Designing a minibinder for an eCIS core domain-containing protein

The target is an eCIS core domain-containing protein from Actinoplanes nipponensis.

Target sequence: MRTNRDVLDHGPGTPMTLENVQAIAGRMGIDLRDVDVVIITDPEEIRYLDHMDAGAYTPSELHGAQIRLGPASFADEESLAATIAHEHTHVRQQRDGEHLSRPLRELEDTAYASEGPALERLRDNQP

Starting binder: SEEELEEKYKKMTPKEIDKDAEEVRNKLAELIRDGKATPKIKENAEVLSGELWVKEKRVKDLAAALQALKDAQ

Structure prediction before any mutation:
């Protein structure tokens, strides 16, 4: 998988814009209107993400109000789609309070399980 | 002590810190799920569940949460 540093150095495979994020989410039937989506530009935050081998996260302290996307999320269209589905699962989990009472492995397994069906919807809704 | 725990974690990598944070957070979650959590345990679970990118803050949060867990046992 491409790192955040690699995407910055060699260019994204899909546009790093909120418009693109919203379009991809819409093709998967994912509603982001009540979520603050932030495309990360701060170099220190990007370095930290690469240290953690992460392309995105949904800050638990914001209780499902924000998704933060690093450059690695924009490696290609299907990477972005999978990431949106994964992080939106964390949005739902946090709004339901699951982030405080369930093991992290279970929360992540659920988010990973959401990616396949979301990608199928993306592919079925090609322009 | 909390200070001793902070000094331990200051010397560790972000991935090592995150591994320990996951373990502590999961133990706090057990207390919450079982209805055994005090307000202090819930506060530390909330803080440790946060995904902070600043190592210095993460170290302090982990040390505080681990100390709170030890005090509850």
């Amino acid at each position: 998988m491409r790192t955040n540093r690699d995407v910055l150095d060699h260019g994204p495979g899909t546009p790093m814009t909120l418009e693109n994020v919203q379009a991809i989410a819409g093709r998967m039937g994912i509603d982001l209107r009540d979520v603050d989506v932030v495309i990360i530009t701060d170099p220190e935050e990007i370095r930290y993400l690469d240290h953690m081998d992460a392309g995105a996260y949904t800050p638990s302290e914001l209780h499902g109000a924000q998704i933060r996307l690093g450059p690695a999320s924009f490696a290609d269209e299907e990477s972005l789609a999978a990431t949106i589905a994964h992080e939106h699962t964390h949005v739902r989990q946090q709004r339901d309070g699951e982030h405080l009472s369930r093991p992290l492995r279970e929360l992540e397994d659920t988010a990973y399980a959401s990616e396949g069906p979301a990608l199928e919807r993306l592919r079925d809704n090609q322009p | 002590s909390e200070e001793e725990l902070e000094e331990k974690y200051k010397k560790m990598t972000p991935k090592e810190i995150d591994k320990d944070a996951e373990e502590v957070r999961n133990k706090l979650a057990e207390l919450i799920r079982d209805g055994k959590a005090t307000p202090k345990i819930k506060e530390n679970a909330e803080v440790l569940s946060g995904e902070l990118w600043v190592k210095e803050k993460r170290v302090k949060d982990l040390a505080a949460a681990l100390q709170a867990l030890k005090d509850a046992q």

All structures and binding outcomes here are predicted by a computer model rather than measured.

Round 1. Binder R25, in helix 2, hydrogen-bonds to the backbone of target H99 and R102 and lies against L104, while binder A29 rests on target S101. What do the swaps R25→Y and A29→W do together?

Result: Predicted affinity is lower, and the starting binder remains the parent sequence. The model cannot place the variant reliably. Two aromatic rings may crowd this target loop, though neither swap can be blamed alone.

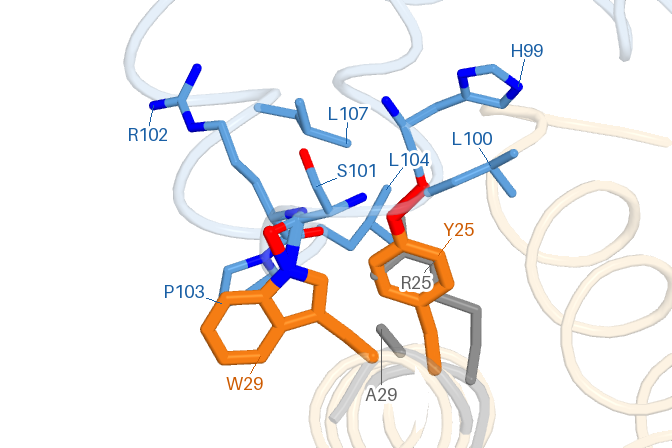
R25→Y and A29→W beside target H99 through L104, with old side chains gray, new ones orange and target residues blue. Throughout, dashed lines are the polar contacts of just the one model drawn; the text counts only contacts that most of the models share.

Round 2. What if R25→H alone replaces the arginine that contacts target H99, R102 and L104?

Result: The variant comes out ahead in the prediction and becomes the parent sequence. H25 keeps the hydrogen bond to the target's R102 backbone and packs against P103 and L104. Binder N26, A29 and I32 gain packing with target P103, R102 and S101, respectively. A compact ring that still hydrogen-bonds probably lets the helix settle more snugly against the loop.

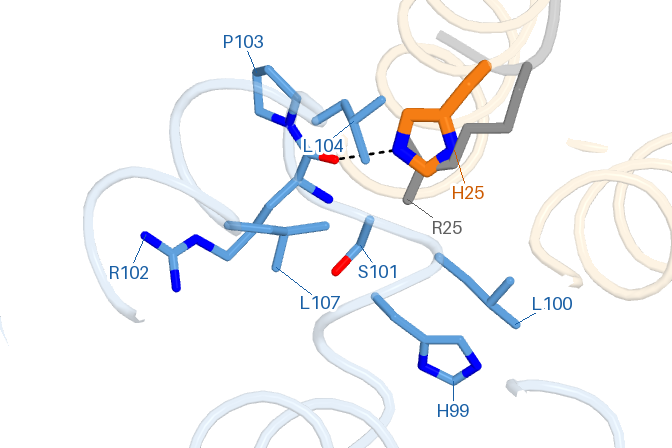
R25→H near target H99, R102, P103 and L104.

Round 3. Binder H25 meets target R102 through L104, and the backbone of binder G50 hydrogen-bonds to target S60. Binder R33 grazes target S101, as binder L52 does target Y48 and E61. How do H25→Y, R33→F, G50→I and L52→M fare?

Result: Predicted affinity is far lower, with no dependable binding arrangement. Tyrosine may be too large, or isoleucine may restrict a turn that glycine allows, but the effects cannot be separated.

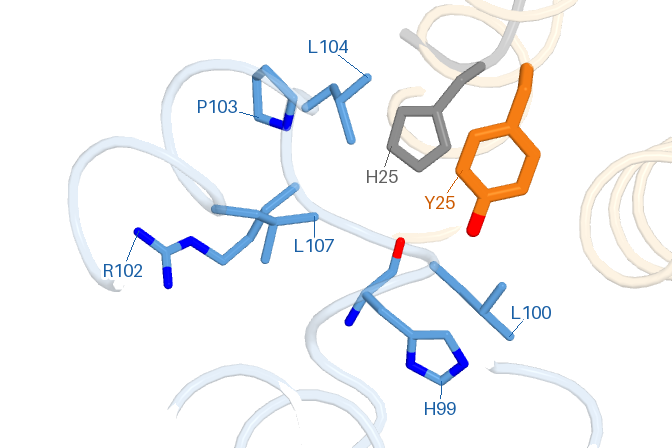
H25→Y, overlaid on the parent's pose, near target R102, P103 and L104.

Round 4. Binder P14, in helix 2, rests on target Y48, and binder A45, in helix 3, just reaches target L100. What follows from P14→L and A45→I?

Result: This pair comes out behind in the prediction. L14 keeps the tyrosine contact, I45 packs against target L100, and binder K15 and H25 gain contacts. However, packing with target P103 and R102 is reduced, and binder S49 loses a hydrogen bond to target S60. The added bulk may improve local packing while shifting the rest of the interface.

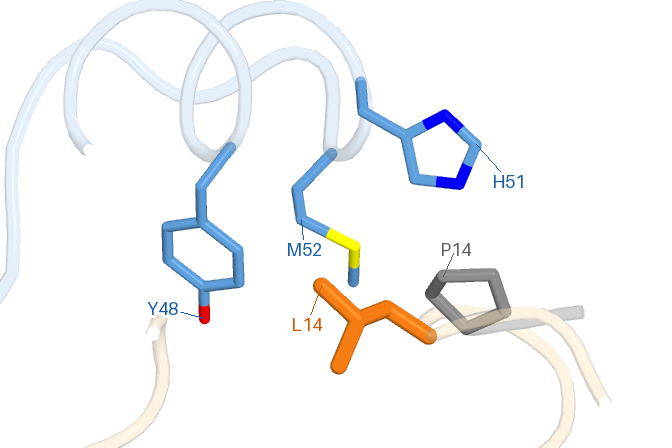
P14→L beside target Y48, H51 and M52.

Round 5. Binder N26 touches target P103 and hydrogen-bonds to the L104 backbone. Binder I32 lies against target L100 and S101, binder A45 grazes that leucine, and binder E46, in helix 3, hydrogen-bonds to target H63. What happens with N26→Q, I32→T, A45→T and E46→D?

Result: The variant falls far behind in the prediction, and its placement is uncertain. Threonine at 32 offers less hydrophobic surface, and the altered lengths at 26 and 46 could misalign hydrogen bonds.

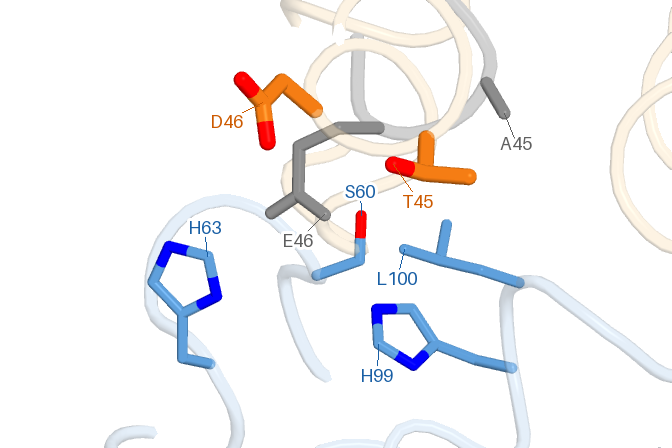
E46→D and A45→T, overlaid on the parent's pose, near target S60, H63 and L100.

Round 6. Binder N26 contacts target P103 and L104, binder E46 and S49 hydrogen-bond to target H63 and S60 respectively, and binder L52 brushes target Y48 and E61. How does a variant with N26→Y, E46→T, S49→Q and L52→I compare?

Result: Its predicted affinity is much lower, and no reliable complex emerges. Replacing three hydrogen-bonding residues at once plausibly removes too much of what positions the helices.

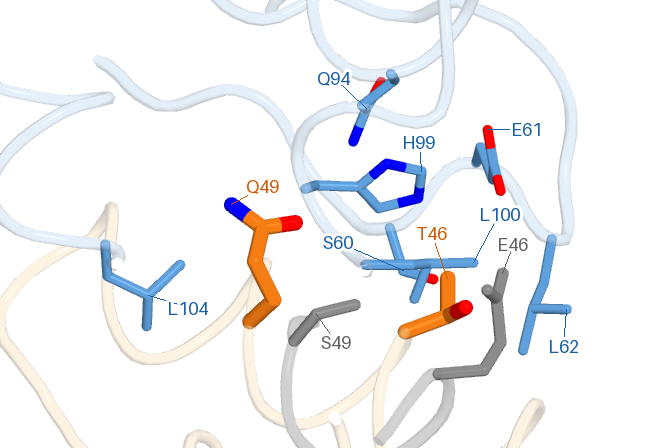
E46→T and S49→Q near target S60, E61, H99 and L100.

Round 7. Binder E46 hydrogen-bonds to target H63. What is the effect of E46→H alone?

Result: Predicted affinity is far lower, and the model finds no convincing fit. The single swap shows that this position is sensitive. A rigid ring may be unable to reproduce glutamate's bond in the space available.

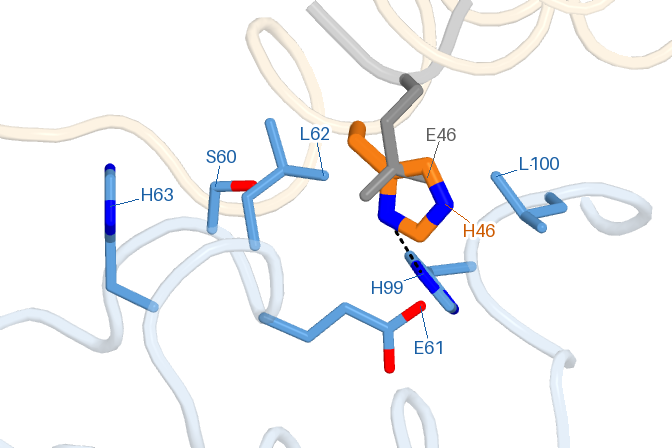
E46→H among target S60, H63, H99 and L100.

Round 8. Binder E22, in helix 2, lies against target L104. Does E22→D, which keeps the charge on a shorter chain, change the prediction?

Result: Yes, predicted affinity is lower. D22 hardly reaches the leucine. Despite some gains elsewhere, binder H25 loses its contacts with target R102 and P103, and binder A29 also leaves R102. Glutamate's extra methylene group probably supplies useful packing.

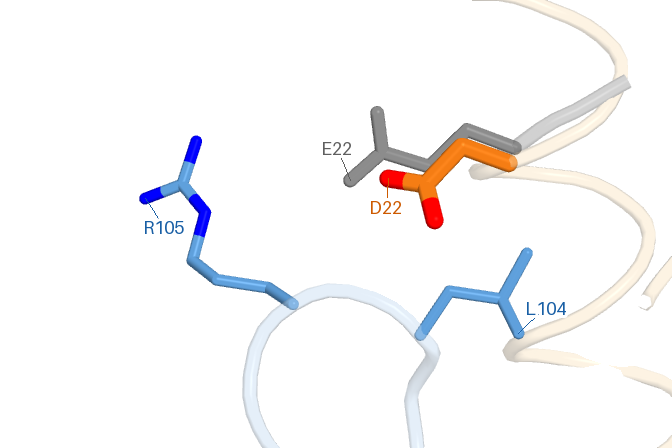
E22→D beside target L104 and R105.

Round 9. Binder H25 bonds to the target's R102 backbone and touches P103 and L104, while binder I32 covers target L100 and S101. What do H25→N and I32→E do?

Result: They come out far behind in the prediction, without a trustworthy pose. Placing a charge against leucine is a likely cost, and losing the histidine ring may add to it.

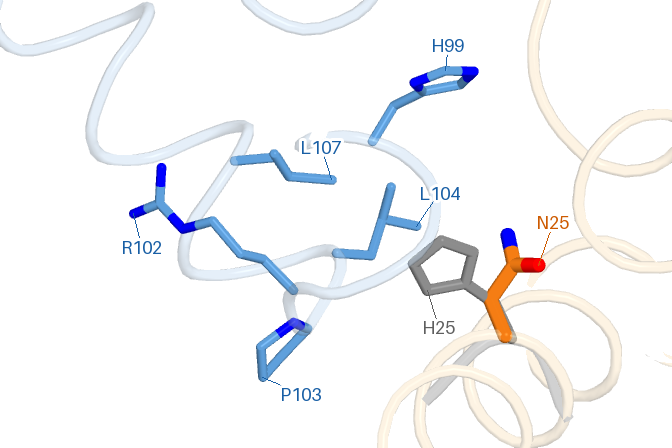
H25→N, overlaid on the parent's pose, near target R102, P103 and L104.

Round 10. Binder N26, E46 and G50 hydrogen-bond to target L104, H63 and S60, respectively, and binder R33 lightly touches target S101. Where do N26→P, R33→L, E46→R and G50→R leave the design?

Result: Predicted affinity is much lower, and the binder has no well-defined position. Proline may distort helix 2, and two long arginines may crowd the region around target S60.

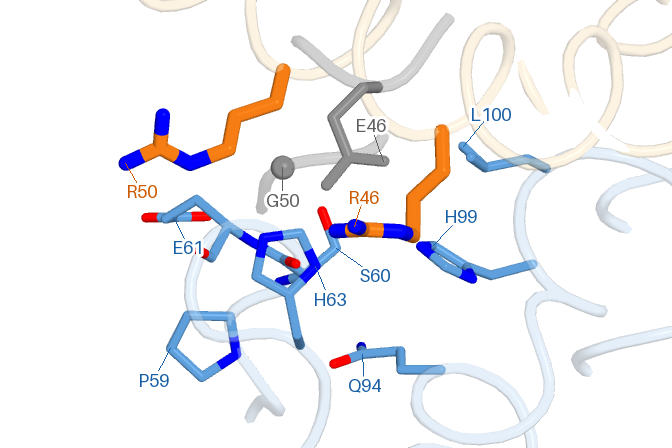
E46→R and G50→R, overlaid on the parent's pose, near target S60, E61 and H63.

Round 11. In the binder's loop, E51 rests on target Y57, and W53 lies against target E45, Y48 and Y57. How does the design respond to E51→L and W53→Q?

Result: It lands far behind in the prediction, with no reliable structure to inspect. One possibility is that glutamine gives up tryptophan's broad packing surface and leucine cannot make up for it.

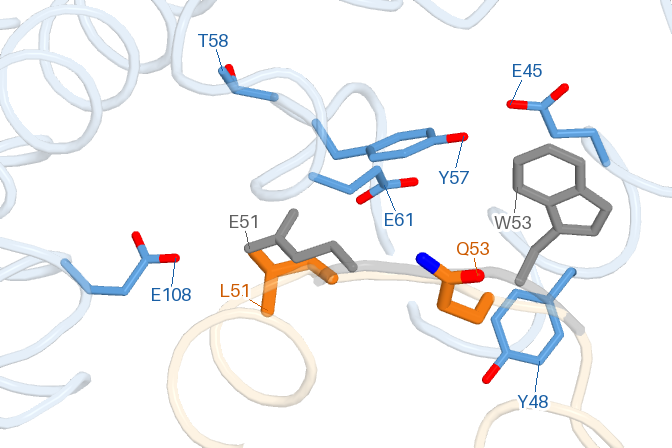
E51→L and W53→Q near target E45, Y48 and Y57.

Round 12. Binder K15, in helix 2, forms a salt bridge with target D53. Binder E51 and W53 meet the patch around target Y57, while binder K55, in helix 4, has no consistent partner. What comes of K15→E, E51→Q, W53→F and K55→R?

Result: Predicted affinity is far lower, and the model cannot settle on a complex. Charge reversal at 15 probably turns attraction into repulsion, although the other swaps may contribute.

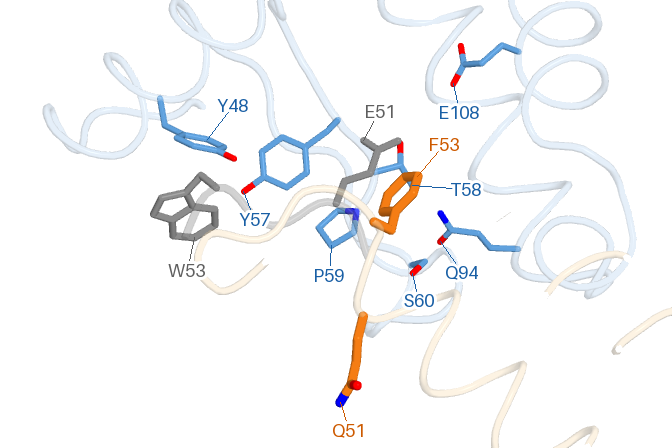
W53→F and E51→Q, overlaid on the parent's pose, near target Y48, Y57 and S60.

Round 13. Binder R33, in helix 2, makes only glancing contact with target S101. How does R33→Q compare?

Result: It comes out behind in the prediction. Q33 touches the serine just as lightly, and binder H25 loses its packing with target P103. The contacts at 33 do not explain the difference.

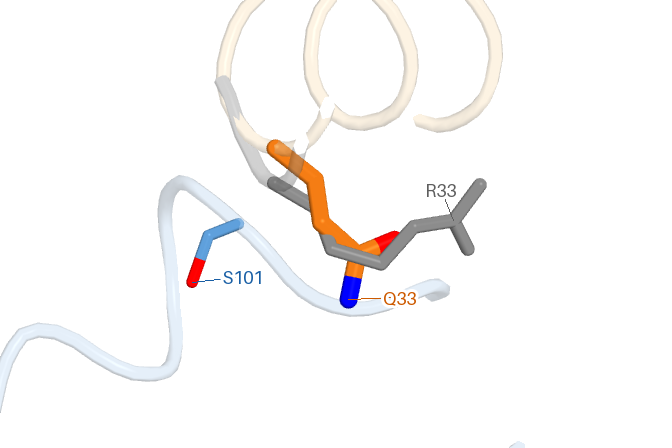
R33→Q beside target S101.

Round 14. Binder E46 still hydrogen-bonds to target H63. What does E46→R do by itself?

Result: Predicted affinity is much lower, with no credible placement, so this swap could account for round 10 on its own. As with histidine, the bulky group may not fit, and the positive charge may also be unsuitable.

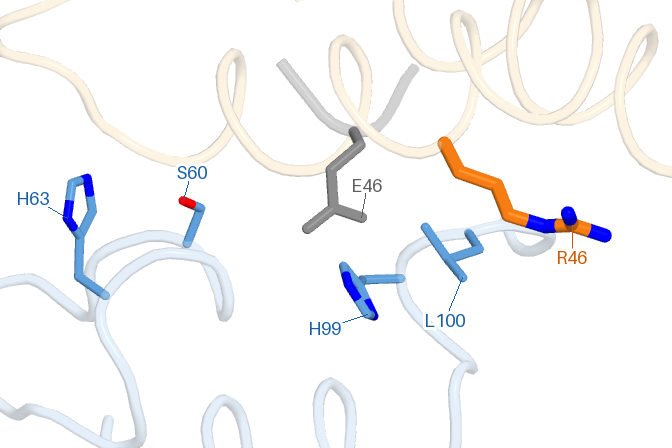
E46→R among target S60, H63, H99 and L100.

Round 15. Binder E46 bonds to target H63, and V54, in the binder's loop, skims target Y48. What happens with E46→S and V54→S?

Result: Predicted affinity is far higher, and this variant becomes the parent sequence. S46 hydrogen-bonds to target E61, while S54 only brushes target E44 and Y48. Binder R33 and A45 gain packing with target S101 and L100. Binder H25 moves its bond to the target's H99 backbone, and some packing with R102 and P103 is lost. A small hydrogen-bonding residue at 46 may let helix 3 seat better, but neither swap is tested alone.

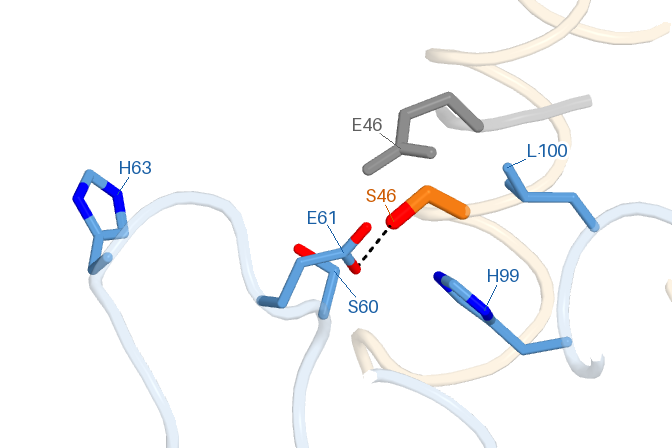
E46→S near target S60, E61, H63 and L100.

Round 16. Binder N26 still contacts target P103 and L104, but the binder's loop now sits differently. Its E51 touches target P59 and hydrogen-bonds to S60, and its L52 lies against target Y48 and Y57. Its W53 touches target P59 and R68 and bonds through its own backbone to Y57. How do N26→D, E51→M, L52→P and W53→E fare?

Result: The set comes out ahead in the prediction and becomes the parent sequence. M51 nestles among target Y48, L49, M52, A54 and Y57. P52 only grazes the tyrosines, E53 rests on target E45, and D26 keeps asparagine's contacts. Binder K15, S46 and S49 also gain contacts. Flexible methionine filling a hydrophobic patch is a plausible reason, perhaps with proline shaping the loop, though no swap is isolated.

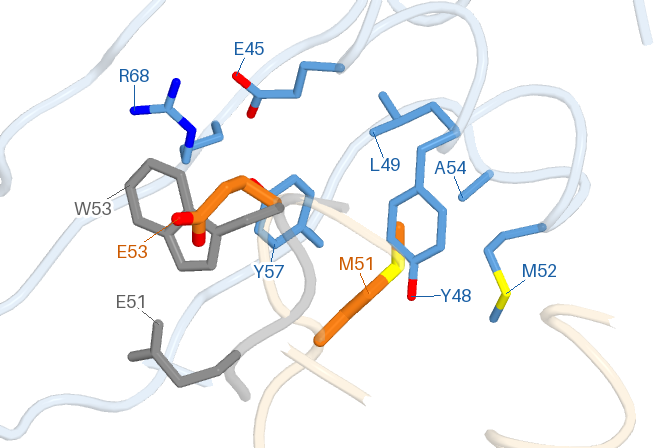
E51→M and W53→E near target E45, Y48, L49, M52, A54 and Y57.

Round 17. Binder L48, in helix 3, just reaches target L104, and binder E53 lies against target E45. What is the effect of L48→F and E53→N?

Result: Predicted affinity is lower, so the parent sequence stays. F48 makes no lasting contact, while N53 still touches target E45. Binder K15 and R33 lose packing, although H25 and V47 gain some. Removing a charge beside glutamate might be expected to help, so phenylalanine may be disturbing the binder's helices, but the contacts do not settle this.

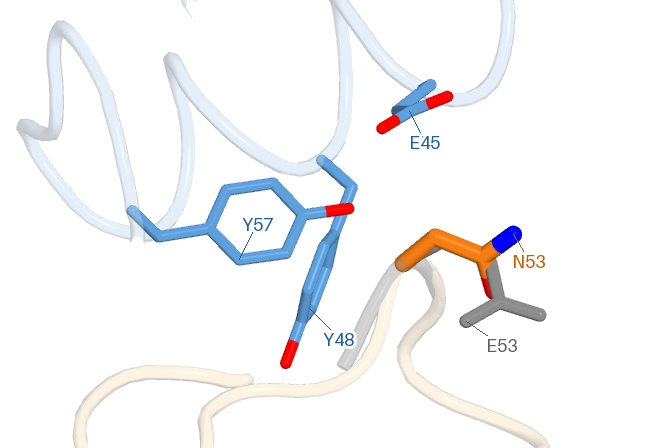
E53→N beside target E45, Y48 and Y57.

The best design comes from round 16 and has far higher predicted affinity than the start, with a confidently modelled interface. It carries R25→H, N26→D, E46→S, E51→M, L52→P, W53→E and V54→S.

Final binder: SEEELEEKYKKMTPKEIDKDAEEVHDKLAELIRDGKATPKIKENASVLSGMPESKEKRVKDLAAALQALKDAQ

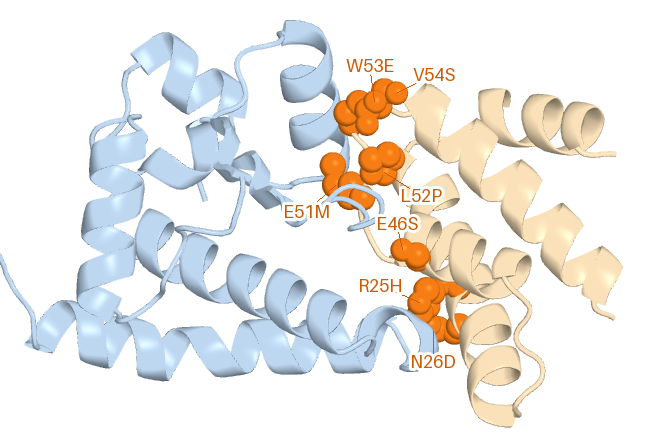
The whole final complex, with the target pale blue, the binder pale orange and side chains that differ from the start as orange spheres.

The predictions favor a binder whose helix 2 follows the target closely from H99 to L104. Histidine is preferred to arginine at binder position 25, where it combines ring packing with a bond to the target backbone. Glutamate is preferred to aspartate at 22, and arginine to glutamine at 33. Asparagine or aspartate at 26 supplies another hydrogen bond, while small A29 and hydrophobic I32 cover target S101 and L100. Earlier in the helix, binder P14 and D18 rest on target M52, and a positive charge at 15 pairs with target D53.

On helix 3 and the following loop, the favored combination has a small polar serine at binder position 46, bonded to target S60 in the final model. It also has a flexible, hydrophobic methionine at 51, spanning target Y48, L49, M52, A54 and Y57. Both arrive with other swaps, so their individual value is inferred. With this remodelled loop, tryptophan at binder position 53 is not required.

The predictions argue most directly against histidine or arginine at binder position 46. Less certainly, because the evidence comes from combined swaps, they discourage large aromatic residues at 25 and 29, a negative charge at 15 or 32, proline at 26, and added bulk at 45, 48 or 50.